The target was the epsilon chain of bacterial ATP synthase. Its site, made up largely of β-strands and adjoining loops, offered an antibody Fv a hydrophobic patch bordered by acidic residues.

Target sequence: MNNKINFDFVSPEASIVSSEVDMVLIPGIDGDAGILPDHAPFMTTLRQGIVEVTFEQGNVKKYLVEGGFADITQDKMTILAETSLNLSDTDSKVLKSELDIINEKLASAEEDEKVLLDERKSLIENFI

Starting Fv: VH: QVQLQESGPGLVKPSETLSLTCTVSGFSVNSYFWHWVRQAPGKGLEWLGVILTEKYTAYNTPFTSRLTISVDTSKNQFSLKLSSVTAADTAVYYCARMDLLLAQHWGQGTLVTVSS VL: EIVLTQSPDFQSVTPKEKVTITCRASQSVYNELHWYQQKPDQSPKLLIKHASTLLSGIPSRFSGSGSGTDFTLTINSLEAEDAATYYCQQIVTILFTFGQGTKLEIK

Predicted structure:
Amino acid sequence: MNNKINFDFVSPEASIVSSEVDMVLIPGIDGDAGILPDHAPFMTTLRQGIVEVTFEQGNVKKYLVEGGFADITQDKMTILAETSLNLSDTDSKVLKSELDIINEKLASAEEDEKVLLDERKSLIENFI
Amino acid sequence: QVQLQESGPGLVKPSETLSLTCTVSGFSVNSYFWHWVRQAPGKGLEWLGVILTEKYTAYNTPFTSRLTISVDTSKNQFSLKLSSVTAADTAVYYCARMDLLLAQHWGQGTLVTVSS
Amino acid sequence: EIVLTQSPDFQSVTPKEKVTITCRASQSVYNELHWYQQKPDQSPKLLIKHASTLLSGIPSRFSGSGSGTDFTLTINSLEAEDAATYYCQQIVTILFTFGQGTKLEIK
Repeated sequence: MNNKINFDFVSPEASIVSSEVDMVLIPGIDGDAGILPDHAPFMTTLRQGIVEVTFEQGNVKKYLVEGGFADITQDKMTILAETSLNLSDTDSKVLKSELDIINEKLASAEEDEKVLLDERKSLIENFI
Repeated sequence: QVQLQESGPGLVKPSETLSLTCTVSGFSVNSYFWHWVRQAPGKGLEWLGVILTEKYTAYNTPFTSRLTISVDTSKNQFSLKLSSVTAADTAVYYCARMDLLLAQHWGQGTLVTVSS
Repeated sequence: EIVLTQSPDFQSVTPKEKVTITCRASQSVYNELHWYQQKPDQSPKLLIKHASTLLSGIPSRFSGSGSGTDFTLTINSLEAEDAATYYCQQIVTILFTFGQGTKLEIK
């Protein structure tokens, strides 16, 4: 029985996580999904939301993505994201400057973009 | 400026292996999703597969037994090998960077003809 | 596999007409649908991302709509330079697929 997931979380500029982990929660396009060891293979697009990674001893890290893909196979799980913001380890001053950028964009955003920007703002605010 | 350039033989004999290389300028080949797409003469676009960081590949289902995509970080290149080719594999082959959210970059394409 | 079926395969069009091209997916792709333009002897060019978002530098006569399984590309007042082949592409999984293409020619 596998007790761990062989997990890679990759963006264009960096490998964000490459280790064994206990659980990954993903913002799947069909809804949030918790991936445990021995989860059945599948592939999905990720919507904007939080990727939660549970490391050993219950250490949880939370990453905001604007979208991406998840690919789960028998042997490993991979998350592919073009952008990622580590909400758990980023200084609140940096998070506040992200909020300033969002507020500037909201001033001229169309309705669809405004919904996504409001959501991103709300998600970041939980970590300040 | 990101630039992609395909290279390789323009003529391949049936049953042999088609081998192409894409040379990447302006960015590290380890940083992005690198795709191969082909287009048979007079036909539509066909996605072949993708590679990211040597750690992840995915191939279009009909090609899983014949197609290999790989990266050579020392030359900043990624490559395609398609084994056991037939005339049906005659096409223009494009290498591309298809970012999930943002910009795309395509090579010019290179025609590969499969003929005796 | 997610199959994308475009309609029509070919259309002969007059400048300044409104042109509509459709793309139907075999299963929901949500809004994860892109539109490309390809002119003869050129690489494809992305026009619209995520069903309806027009890329910078693309003329405003192009628009996209739809979600789920039914999508439309519209050219509002066609220009001669718009004669090209147009493709839809789904990106709901990393196993991308393209529609078969719609060729527009000027009468």

All structures and effects on binding were model predictions, and none was measured. Residues were numbered sequentially along each chain rather than by an antibody scheme, with binder residues marked heavy or light. Each variant was made from, and compared with, the best design so far, termed the incumbent.

### Variant 1

With aspartate in place of heavy Asn30 (CDR-H1) and valine in place of heavy Tyr56 (CDR-H2), predicted affinity fell. The asparagine had only grazed target Pro12, whereas the tyrosine had hydrogen-bonded to target Asp71 and rested on Thr78 and Leu80. Valine's shorter reach and missing hydroxyl may have mattered, but no reliable pose emerged to confirm this.

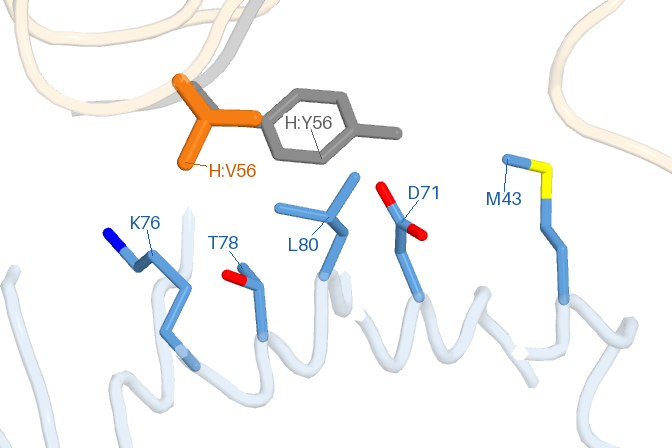
Valine (orange) in place of heavy Tyr56 (gray), overlaid on the incumbent's pose, near target Asp71, Thr78 and Leu80 (blue). Only one of the repeated predictions is pictured each time, with dashes for its possible hydrogen bonds; the discussion ignores those that don't recur across predictions.

### Variant 2

Valine in place of heavy Ser31, isoleucine in place of heavy Phe33 (both CDR-H1) and tyrosine in place of heavy Asp99 (CDR-H3) rendered the modelled binder less sticky. The serine had made little contact, the phenylalanine had lain against target Leu80, and the aspartate had sat near the like-charged target Glu82. Losing the phenylalanine ring perhaps outweighed any relief of repulsion, although the new geometry was uncertain.

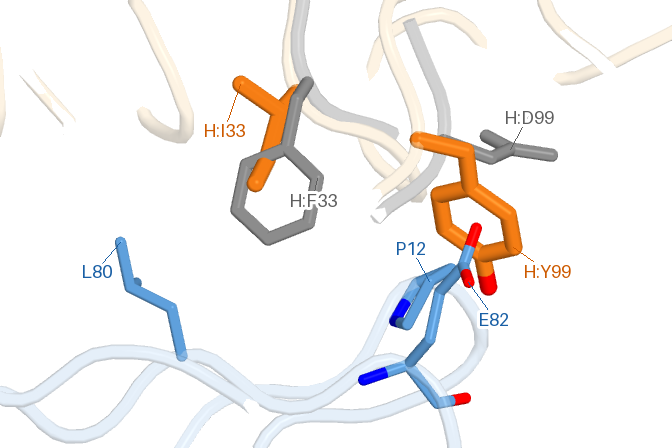
Isoleucine in place of heavy Phe33 and tyrosine in place of heavy Asp99, overlaid on the incumbent's pose, near target Leu80 and Glu82.

### Variant 3

Phenylalanine in place of both heavy Tyr32 (CDR-H1) and heavy Tyr56 was predicted to hurt binding. Both rings lost a hydroxyl, but only heavy Tyr56 had formed a hydrogen bond across the interface, to target Asp71. That loss was a plausible cause, though the complex could not be modelled with confidence.

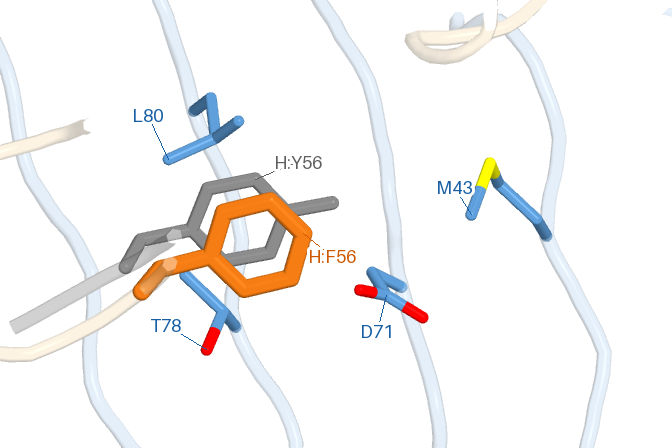
Phenylalanine in place of heavy Tyr56, overlaid on the incumbent's pose, near target Asp71 and Leu80.

### Variant 4

With leucine in place of heavy Tyr32, asparagine in place of heavy Asp99 and phenylalanine in place of light Ile94 (CDR-L3), the binder was expected to rank below the incumbent. The isoleucine had fitted against target Met43 and Phe69, where a larger ring might have been crowded. Without a dependable pose, no mutation could be singled out.

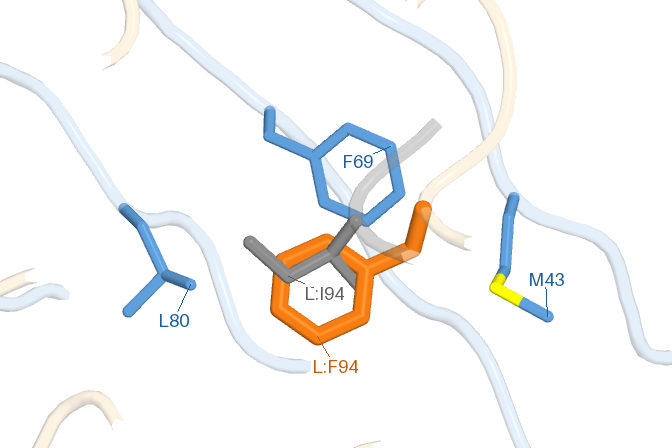
Phenylalanine in place of light Ile94, near target Met43 and Phe69.

### Variant 5

Our calculations indicated that leucine in place of heavy Ser31 and tryptophan in place of heavy Lys55 (CDR-H2) disfavored complex formation. The serine had only brushed target Pro12 and Glu13, and the lysine target Ser15. The bulkier replacements could not be placed reliably, and these marginal contacts did not explain the decline.

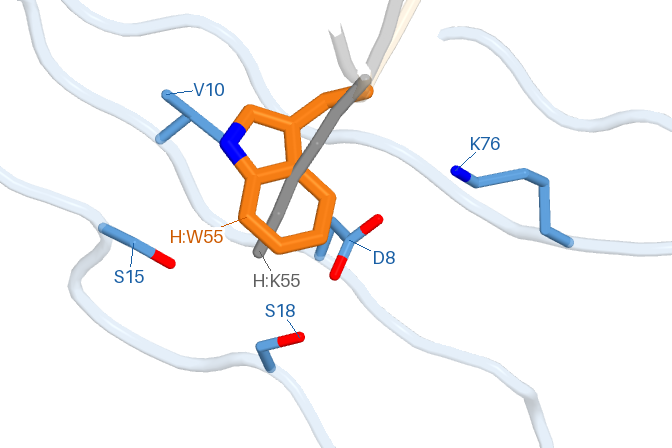
Tryptophan in place of heavy Lys55, overlaid on the incumbent's pose, near target Val10 and Ser15.

### Variant 6

With leucine in place of heavy Lys55 and phenylalanine in place of heavy Tyr56, computed affinity fell. The pair removed a positive charge and, again, the hydroxyl that had bonded to target Asp71. Either loss could have mattered at this acidic site, but the binding mode remained unresolved.

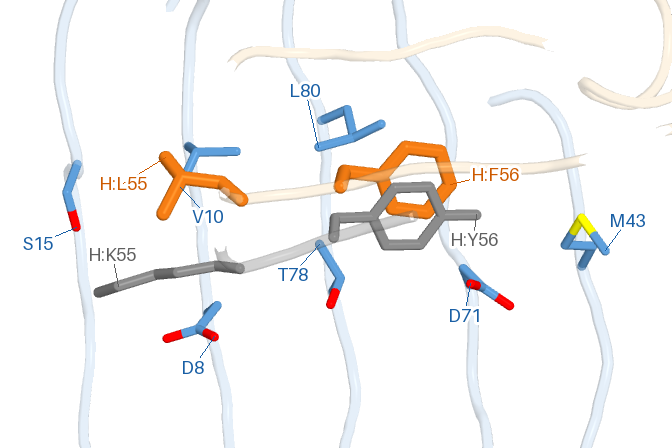
Leucine in place of heavy Lys55 and phenylalanine in place of heavy Tyr56, near target Ser15 and Asp71.

### Variant 7

Tryptophan in place of heavy Tyr32, histidine in place of heavy Leu100 (CDR-H3) and arginine in place of light Thr93 (CDR-L3) made the binder less sticky in the prediction. The leucine had covered target Gly68 and Phe69, and the threonine target Met43. More polar side chains probably suited this hydrophobic surface poorly, although no trustworthy pose was obtained.

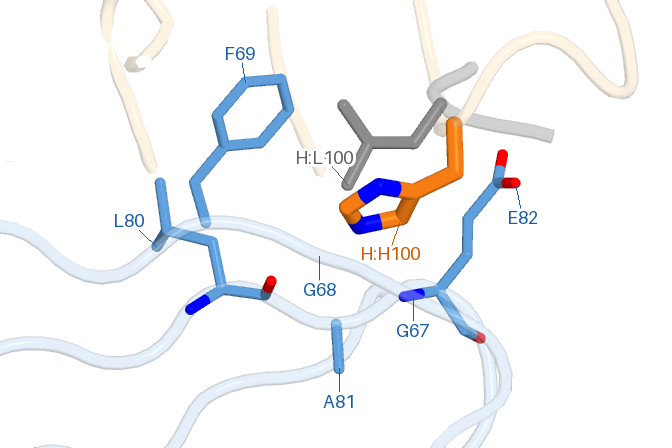
Histidine in place of heavy Leu100, overlaid on the incumbent's pose, near target Gly68 and Phe69.

### Variant 8

Tryptophan in place of heavy Phe33 and isoleucine in place of heavy Leu100 greatly helped predicted binding, and both were carried forward. Whereas phenylalanine had engaged only target Leu80, the larger indole also reached Ala81 and Glu82. Isoleucine preserved the hydrophobic contact with target Gly68 and Phe69, though a backbone hydrogen bond to Glu82 was absent at this stage. Broader aromatic packing seemed the likeliest explanation, but the mutations were not tested separately.

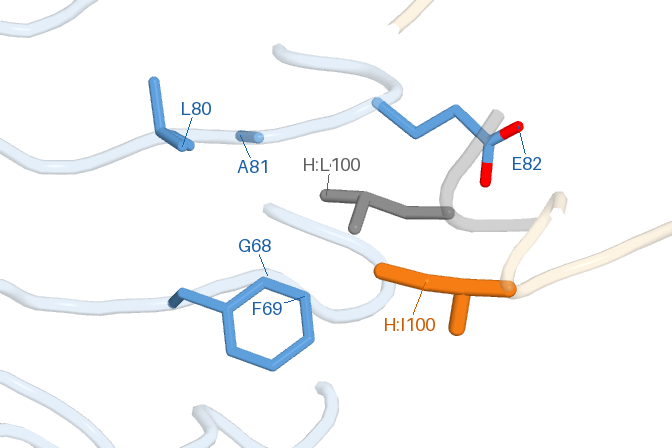
Isoleucine in place of heavy Leu100, near target Gly68, Phe69 and Glu82.

### Variant 9

With arginine in place of heavy Ser31 and, in CDR-H2, proline in place of heavy Leu52 and asparagine in place of heavy Thr53, the binder was predicted to rank above the incumbent. All three were kept.

Arginine replaced a hydrogen bond to target Glu13 with a salt bridge. Proline met target Leu80, whereas leucine had met Val10 and Pro12. Asparagine, at a position previously without steady contact, leaned on target Val10 and hydrogen-bonded to the backbone of Ser11 and Pro12. Elsewhere, heavy Trp33 gained contact with target Gly68 and a hydrogen bond to the Ala81 backbone, while heavy Tyr56 switched its bond from target Asp71 to Asp8. The added polar contacts plausibly contributed together.

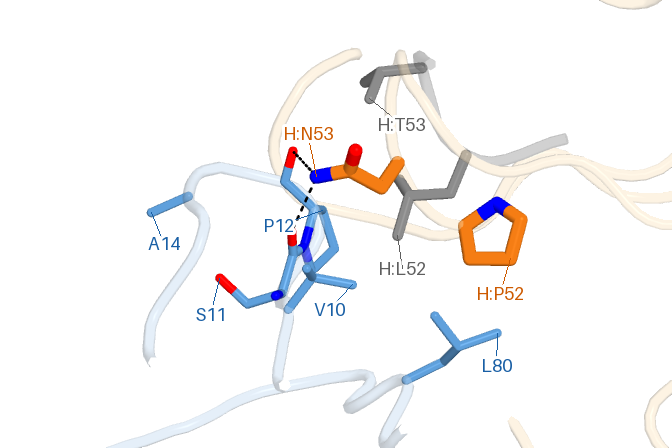
Proline in place of heavy Leu52 and asparagine in place of heavy Thr53, near target Val10, Ser11, Pro12 and Leu80.

### Variant 10

Our calculations indicated that tyrosine in place of both heavy Arg31 and heavy Trp33, with arginine in place of heavy Tyr56, strongly disfavored complex formation. No credible pose resulted. The mutations removed the charge paired with target Glu13, the indole bonded to the target Ala81 backbone, and the ring lying on target Val10, Thr78 and Leu80, so several anchors were probably lost at once.

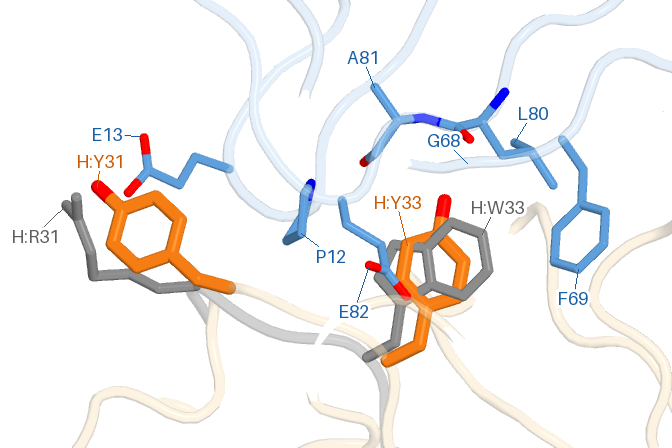
Tyrosine in place of both heavy Arg31 and heavy Trp33, overlaid on the incumbent's pose, near target Glu13, Phe69 and Ala81.

### Variant 11

With serine in place of heavy Asn30 and arginine in place of heavy Leu102 (CDR-H3), predicted affinity rose, and this variant became the incumbent. Serine, like asparagine, scarcely reached target Pro12 and Glu13. Arginine settled against target Glu66, which leucine had only skimmed. A long, positive side chain beside a carboxylate may have helped, although no salt bridge was modelled and a contribution from serine could not be excluded.

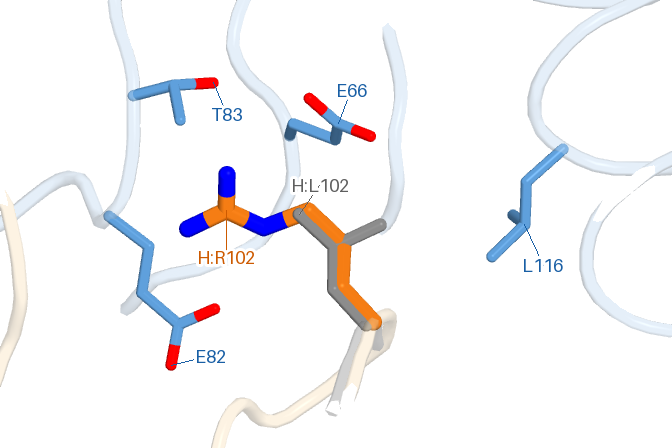
Arginine in place of heavy Leu102, near target Glu66 and Leu116.

### Variant 12

Tyrosine in place of heavy Pro52 and tryptophan in place of light Tyr30 (CDR-L1) rendered the modelled binder far less sticky. Unlike the proline, by then only loosely engaged, tyrosine pressed on target Val10 and Leu80 and hydrogen-bonded to the backbone of Val10 and Ala81. The new tryptophan retained contact with target Ile29 and Asp30, adding a hydrogen bond to the latter.

However, heavy Trp33 lost its contact with target Pro12 and its bond to Ala81, and heavy Asn53 left target Val10. The bulky tyrosine may have gained its contacts at the expense of more valuable ones made by its neighbors.

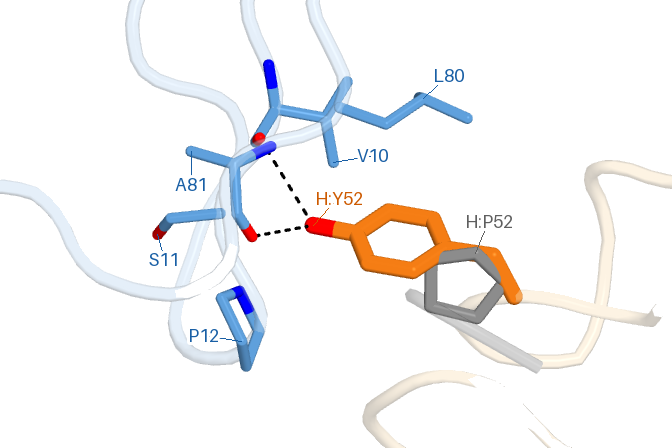
Tyrosine in place of heavy Pro52, near target Val10, Leu80 and Ala81.

### Variant 13

Asparagine in place of both heavy Tyr32 and heavy Tyr56, with phenylalanine in place of heavy Asp99, severely hurt predicted binding. Heavy position 32 remained peripheral, and heavy Asn56 still touched target Leu80. Phenylalanine removed the like charge near target Glu82 but made little contact. Heavy Arg102 gained a salt bridge to target Glu66, yet heavy Trp33, heavy Leu101 and light Ser56 lost interactions with target Gly68, Gly67 and Glu110, respectively. These scattered losses, and the smaller side chain on target Leu80, possibly outweighed the improved electrostatics.

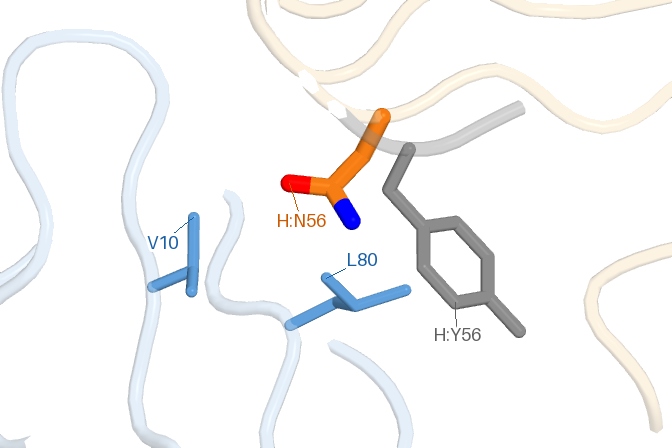
Asparagine in place of heavy Tyr56, near target Val10 and Leu80.

### Variant 14

With lysine in place of heavy Arg31, histidine in place of heavy Tyr32 and leucine in place of heavy Met98 (CDR-H3), the binder was predicted to rank alongside the incumbent, which was retained. Histidine and leucine, like their predecessors, hardly met the target. Lysine stayed against target Glu13 without the salt bridge, suggesting that a nearby positive charge might suffice.

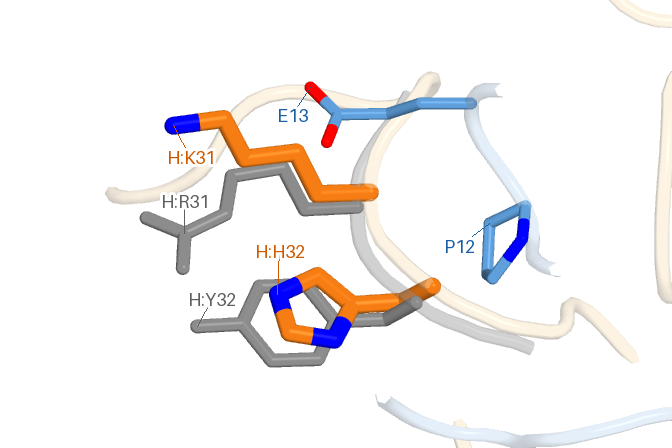
Lysine in place of heavy Arg31 and histidine in place of heavy Tyr32, near target Pro12 and Glu13.

### Final design and target preferences

Variant 11 was the best overall and was predicted to bind far better than the starting Fv. Its mutations, all in the heavy chain, introduced Ser30, Arg31, Trp33, Pro52, Asn53, Ile100 and Arg102.

Final Fv: VH: QVQLQESGPGLVKPSETLSLTCTVSGFSVSRYWWHWVRQAPGKGLEWLGVIPNEKYTAYNTPFTSRLTISVDTSKNQFSLKLSSVTAADTAVYYCARMDILRAQHWGQGTLVTVSS VL: EIVLTQSPDFQSVTPKEKVTITCRASQSVYNELHWYQQKPDQSPKLLIKHASTLLSGIPSRFSGSGSGTDFTLTINSLEAEDAATYYCQQIVTILFTFGQGTKLEIK

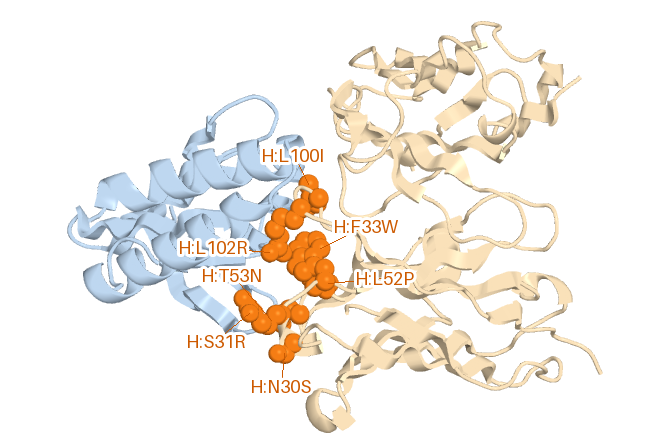
The final complex, with the target pale blue, the binder pale orange and the mutated side chains as orange spheres.

The predictions favored aromatic and aliphatic side chains over target Gly68, Phe69 and Leu80. In the confidently modelled final interface, heavy Trp33 spanned this patch and bonded to the target Ala81 backbone, supported by heavy Ile100, heavy Tyr56, light Ile94 and light Phe96. Heavy Leu101 covered target Arg47, Gln48, Glu66 and Gly67, light Tyr30 lay on target Ile29 and Asp30, and the CDR-L3 backbone hydrogen-bonded to target Thr45.

Around that core, the predictions favored positive side chains facing acidic ones: heavy Arg31 at target Glu13, heavy Arg102 at target Glu66 and the unchanged light Lys49 at target Asp112. The preferred design also paired a compact heavy Pro52 with an amide at heavy position 53 that could bond to the target backbone.

Since mutations always came in groups, the features to avoid were inferences: bulk at heavy position 52, a polar residue at heavy position 100, and replacement of heavy Trp33 or heavy Tyr56. Even removing heavy Asp99, despite its like-charged neighbor on the target, accompanied weaker predicted binding in every combination tried.